Client: The target is PTS sugar transporter subunit IIB from Atopobiaceae.

Target sequence: MYKALVVCKAGMGSSMMLKIKADQVIKENGFPIITQHGSLDDIDSFGGDLILTQADFADKIEHPKAYVASVDSILNKDEIKKALEGFLATKDWKPSEQ

Starting nanobody, numbered sequentially: QVQLQESGGGLVQAGGSLRLSCAASGTTSNIYLSGWYRQAPGKERELVASITKGGVTNYADSVKGRFTISRDNAKNTVYLQMNSLKPEDTAVYYCAVRSTSPSDPSVVSDYWGQGTQVTVSS

Computed backbone of the complex, before any changes:
């Protein structure tokens, strides 16, 4: 299960809406991702795998570990699906798992 | 739960093309990642290309611009089009998929094909 932090520049209301749409996409597609929403203050303490945010905010995010994924529209499920799949496509698929 | 059948391998001269196919059967609805790996003699198995359910692709640097991964969701089949083949591409090619459990998305399972030989002669 990969952990995702959902953050929007405009504040907690926008991050909650993006989280709701992301959870719908995750369930519809069987993605092994669990989400939490938060604010800018949550980024530095986030220990998970993925940060999902708006595109115009994404280049402002500095995190030592997490992959940063972005969407232009927080309500567009196709954009959210592509952003999550961009993350999933980068995960190692090591031969030792066979 | 998932069975994979590879086809399309064989012998080809350098500069030639091959198209590999991987047909998935069984419980395929929660496959979220599919791909091709290859293993040359004396080397470790390496990722060649991967594709998500929605079509997002990833390629090894050594094959970018020459190989194309694609999928046909109606047939549950993933393809690897290999162009401009080089002797260095000689390997056994394995299809693989990654799936979650419908009842518990924290349970992830990997499934592998038996492999198909690709030999590129100079």
């Amino acid at each position: 299960m990969y952990k995702a932090l959902v953050v929007c520049k405009a504040g907690m209301g926008s991050s909650m809406m993006l989280k709701i749409k992301a959870d719908q996409v995750i369930k519809e597609n069987g993605f092994p991702i669990i989400t939490q929403h938060g604010s800018l203050d949550d980024i530095d303490s986030f220990g998970g795998d993925l940060i999902l945010t708006q595109a115009d905010f994404a280049d402002k995010i500095e995190h030592p570990k997490a992959y940063v994924a972005s969407v232009d529209s927080i309500l567009n499920k196709d954009e959210i699906k592509k952003a999550l799949e961009g993350f999933l496509a980068t995960k190692d698929w090591k031969p030792s798992e066979q | 739960q998932v069975q994979l059948q590879e086809s399309g391998g064989g012998l080809v001269q350098a500069g030639g093309s091959l198209r590999l196919s991987c047909a998935a059967s069984g419980t395929t609805s929660n496959i979220y990642l599919s791909g091709w790996y290859r293993q040359a003699p004396g080397k470790e198995r390496e990722l060649v290309a991967s594709i998500t359910k929605g079509g997002v692709t990833n390629y090894a640097d050594s094959v970018k611009g020459r190989f194309t991964i694609s999928r046909d969701n109606a047939k549950n089949t993933v393809y690897l089009q290999m162009n401009s083949l080089k002797p260095e591409d000689t390997a056994v090619y394995y299809c693989a998929v990654r799936s979650t459990s419908p009842s518990d998305p924290s349970v992830v399972s990997d499934y592998w094909g038996q492999g198909t030989q690709v030999t590129v002669s100079s």

Consultant: All structures and outcomes here are computed predictions, and none has been confirmed by experiment.

Client: What does the first trial, S50L in the binder's CDR2, do?

Consultant: It is expected to give a far stronger binder. Serine only grazes the target's A89, whereas leucine rests against both A89 and W93, probably filling a nonpolar gap. The backbone of binder G54 also gains a hydrogen bond to target K82. This becomes the running best.

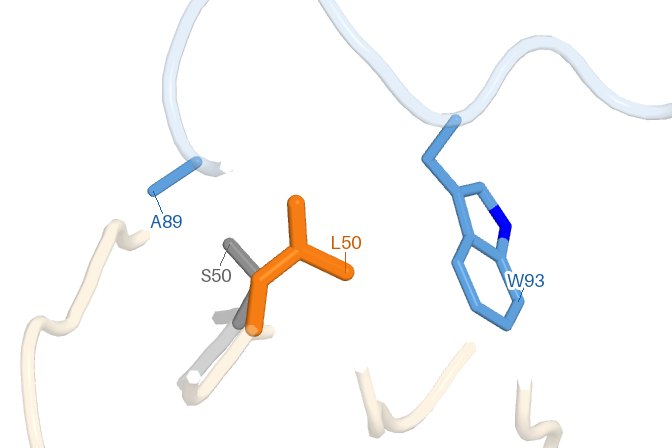
S50L beside target A89 and W93, with the old side chain gray, the new one orange and target residues blue. Each close-up shows one of several predicted models, with close polar atoms joined by dashes; only those that persist from model to model count as bonds in the text.

Client: What about G54R, in the same loop?

Consultant: A far weaker binder is expected, so glycine stays. Its backbone hydrogen-bonds to target K82 and E85, while the arginine variant has no reliable placement on the target. A bulky, positive side chain may sit poorly near the target's lysines.

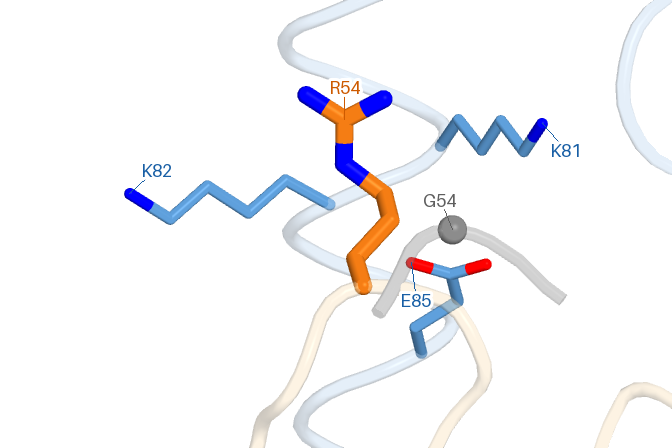
G54R with target K81, K82 and E85.

Client: And L33G, in CDR1?

Consultant: This variant is expected to be a much weaker binder and is dropped. Leucine lies against target W93, and with glycine the binding arrangement becomes uncertain. Removing the side chain plausibly uncovers the tryptophan ring and loosens the loop.

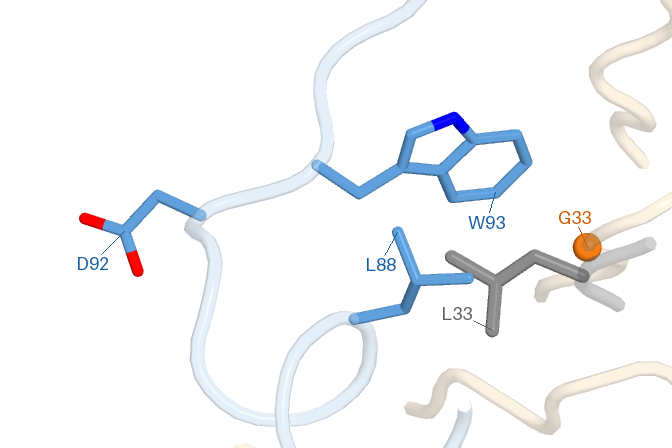
L33G with target L88, D92 and W93.

Client: How does V56D in CDR2 fare?

Consultant: It is expected to make a far weaker binder, so valine remains. V56 leans on target E85, and the aspartate variant cannot be placed with confidence. Repulsion between two negative side chains is a likely cause.

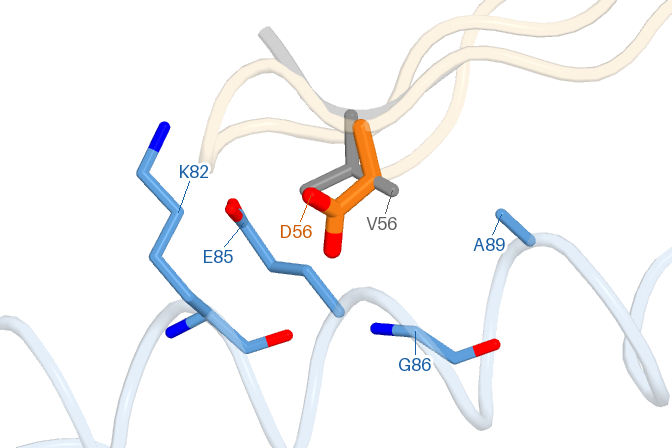
V56D laid onto the earlier design's pose, with target K82, E85, G86 and A89.

Client: What happens with T52F, also in CDR2?

Consultant: The expectation is a much weaker binder, and threonine is retained. It both touches and hydrogen-bonds to target E85, whereas phenylalanine yields no dependable complex. The ring lacks a hydroxyl and may be too large for the space.

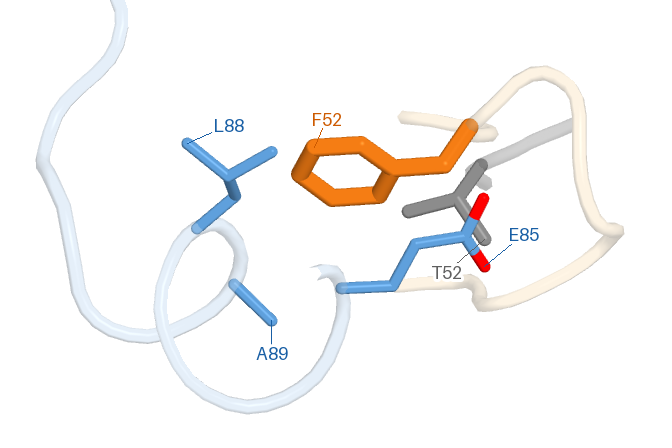
T52F with target E85, L88 and A89.

Client: And T100V, in CDR3?

Consultant: Valine is expected to give a far weaker binder and is not kept. Threonine touches target G30 and P32 and hydrogen-bonds to the G30 backbone, while valine keeps only the P32 contact. Their shapes are so similar that the missing hydroxyl is the likely cause. Elsewhere, binder K53 loses its backbone bond to target E85, and binder S106 parts from target M1.

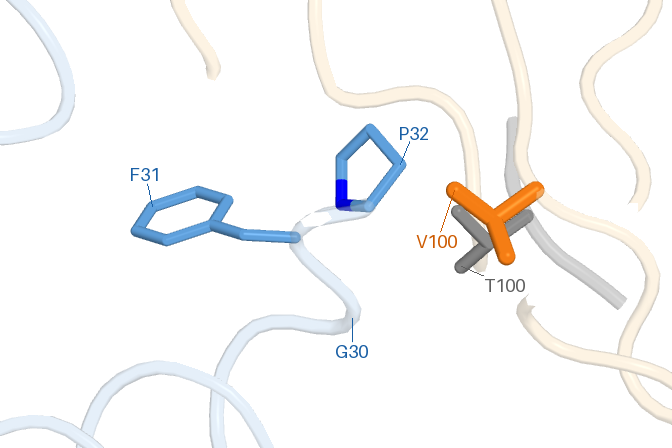
T100V with target G30, F31 and P32.

Client: What does L50I+P105L do?

Consultant: The pair is expected to make a stronger binder and becomes the running best. Isoleucine preserves leucine's contacts with target A89 and W93. In CDR3, proline touches target M1, while its replacement lies against G30. Binder R98 also gains a hydrogen bond to the backbone of target D92. Neither change is tried alone, so the credit cannot be divided.

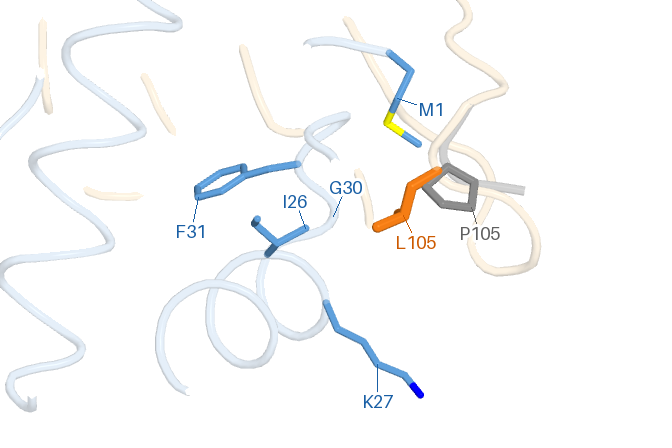
P105L with target M1, I26, K27, G30 and F31.

Client: How about V107N, in CDR3?

Consultant: Predicted binding is about the same, and the running best stands. Neither residue makes a lasting contact with the target, which may be why polarity matters little here.

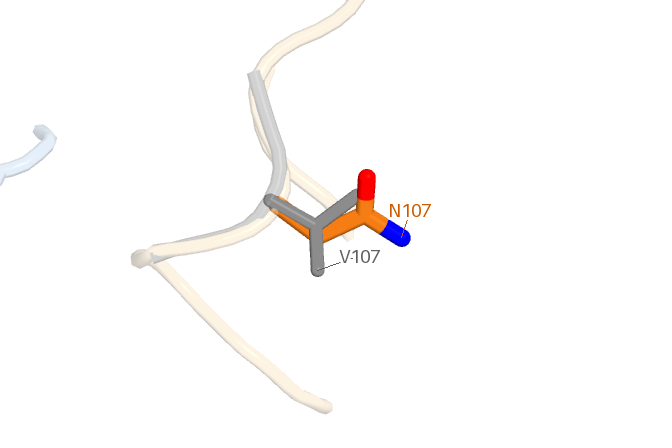
V107N, with no target residue close enough to draw.

Client: And Y111W, at the end of that loop?

Consultant: A comparable binder is expected, so tyrosine stays. Neither ring consistently reaches the target, and the extra aromatic surface apparently goes unused.

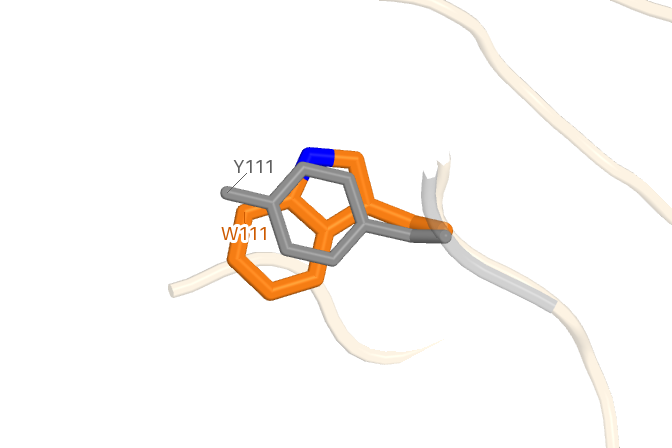
Y111W, with no target residue near enough to show.

Client: What comes of Y32N, in CDR1?

Consultant: It is expected to be a much weaker binder and is set aside. Tyrosine nestles against target F31, P32, L88 and D92 and hydrogen-bonds to D92. Asparagine keeps only F31 and adds a bond to the G30 backbone. Binder L33 and R98 also lose contacts with target D92, and binder K53 loses its bond to E85. Gains by binder Y37 and A96 around target W93 and P95 do not appear to make up for the missing ring.

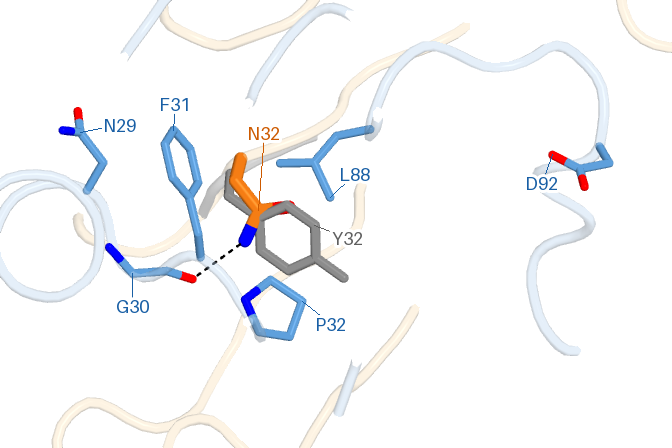
Y32N with target G30, F31, P32, L88 and D92.

Client: What about V107N+D110T, both in CDR3?

Consultant: The result is expected to bind about as well, and neither change is adopted. These positions have no steady hold on the target before or after. Binder R98 loses its bond to the backbone of target D92, seemingly at little cost.

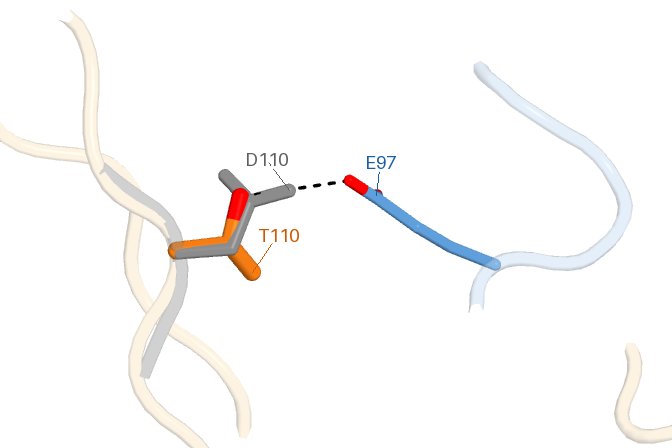
D110T with target E97.

Client: And I50S+N58R, in CDR2?

Consultant: Together they are expected to give a weaker binder, so the running best is unchanged. Serine gives up isoleucine's contacts with target A89 and W93, while arginine preserves asparagine's hydrogen bond to the A89 backbone. Binder Y32 and L33 lose touch with target D92, though binder Y37 gains a bond to the W93 backbone. The first trial makes serine the likelier cause, but arginine may contribute.

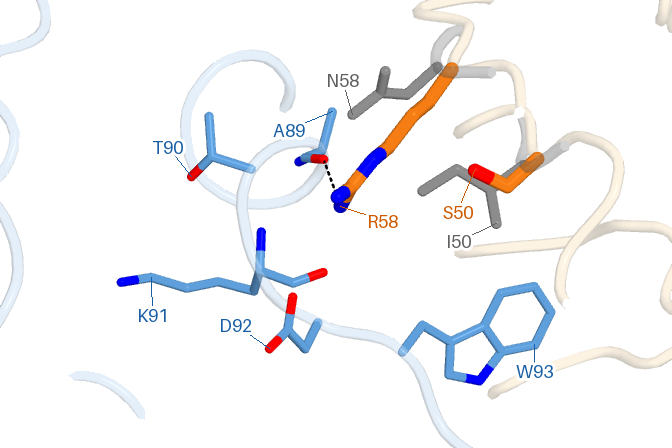
I50S+N58R with target A89, T90, K91, D92 and W93.

Client: How does K53G in CDR2 turn out?

Consultant: A stronger binder is expected, and it becomes the running best. Lysine's contact with target N29 disappears, but the backbone hydrogen bond to E85 survives. New contacts form between binder L33 and target L88, binder Y37 and target P95, and binder V56 and target K82. Glycine may let the loop settle more closely.

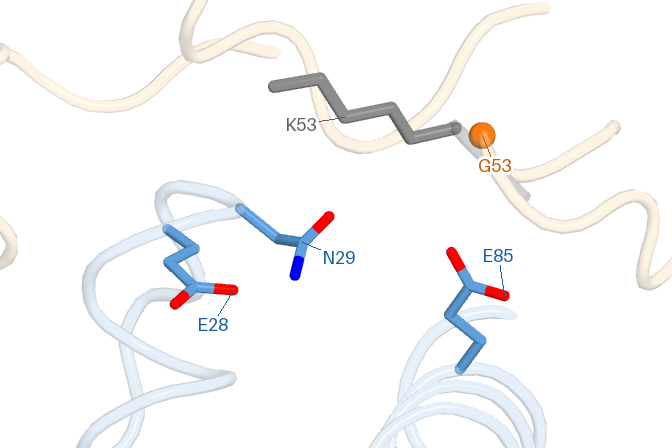
K53G with target E28, N29 and E85.

Client: What does Y32A do in CDR1?

Consultant: Alanine is expected to make a far weaker binder, so tyrosine stays. In place of the ring's contacts with target F31, P32, L88 and D92, there is no trustworthy pose at all. Together with Y32N, this suggests that a small side chain cannot span the patch, whether polar or not.

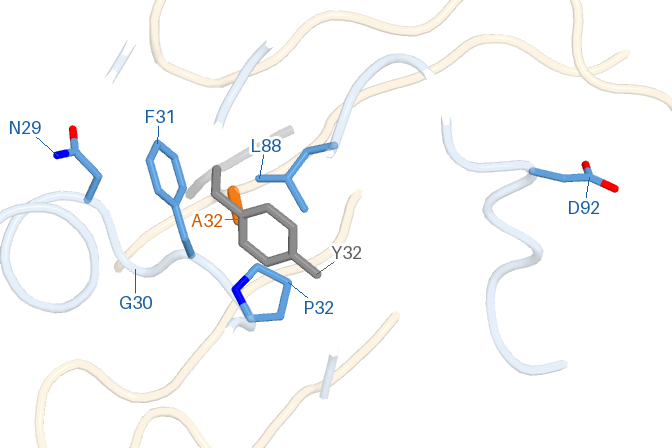
Y32A with target F31, P32, L88 and D92.

Client: And G54Y, in CDR2?

Consultant: This one is expected to be a weaker binder and is not carried forward. Tyrosine keeps the backbone bond to target E85 and reaches D78, K81 and K82. Binder D110 and W112 gain contacts around target P95, while binder V56 loses K82. The added contacts do not explain the decline, but with G54R the result suggests that this turn prefers glycine's small size or flexibility.

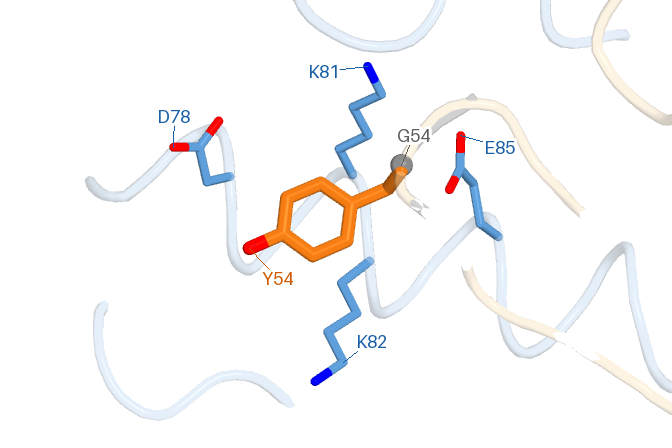
G54Y with target D78, K81, K82 and E85.

Client: What about N58D, further along CDR2?

Consultant: The change is expected to yield a weaker binder, so asparagine remains. Aspartate trades the hydrogen bond to the backbone of target A89 for a salt bridge with K94. It cannot donate a hydrogen to a backbone carbonyl, and the charge pair is probably a poor substitute.

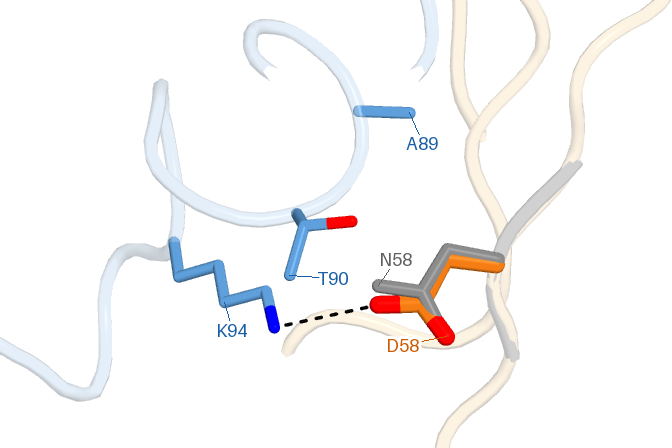
N58D with target A89, T90 and K94.

Client: And S34Y, in CDR1?

Consultant: Expected binding is essentially unchanged, and serine stays. It only brushes target W93, and tyrosine finds no stable contact despite its size. Binder V56 loses its contact with target K82, with little apparent effect.

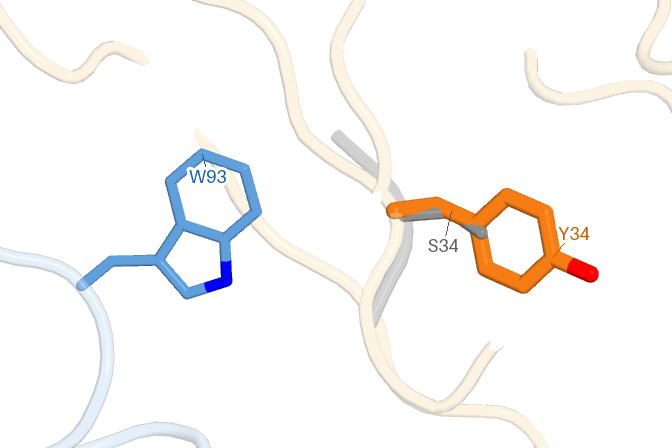
S34Y with target W93.

Client: Which design is best overall?

Consultant: The one carrying S50I+K53G+P105L, which is expected to be a far stronger binder than the start and has a confidently predicted interface.

Final sequence: QVQLQESGGGLVQAGGSLRLSCAASGTTSNIYLSGWYRQAPGKERELVAIITGGGVTNYADSVKGRFTISRDNAKNTVYLQMNSLKPEDTAVYYCAVRSTSPSDLSVVSDYWGQGTQVTVSS

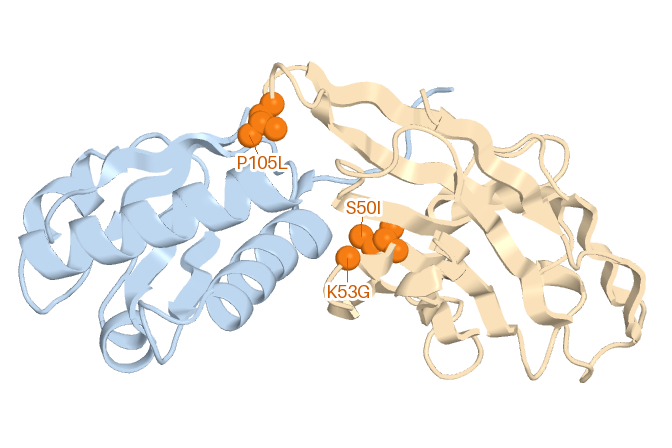
The whole final complex, with the target pale blue, the binder pale orange and the side chains that differ from the start as orange spheres.

Client: So what does this target want from a binder?

Consultant: The predictions favor nonpolar cover for target F31, P32, L88, A89 and W93. On the binder, that means tyrosine at 32, which also hydrogen-bonds to target D92, leucine at 33, and isoleucine or leucine at 50. Leucine at 105 is supported only as part of a pair with I50.

Around that patch, they favor compact hydrogen-bonding side chains: binder T52 for target E85, N58 for the target's A89 backbone, and T100 for its G30 backbone. Near E85, the binder does best with glycines at 53 and 54, which bond through their backbones, and an uncharged valine at 56.

They argue against shrinking binder positions 32, 33 or 50, adding bulk at 52 or 54, placing aspartate at 56 or 58, and removing the hydroxyl at 100. The changes tried at 34, 107, 110 and 111, which have little contact with the target, make little predicted difference.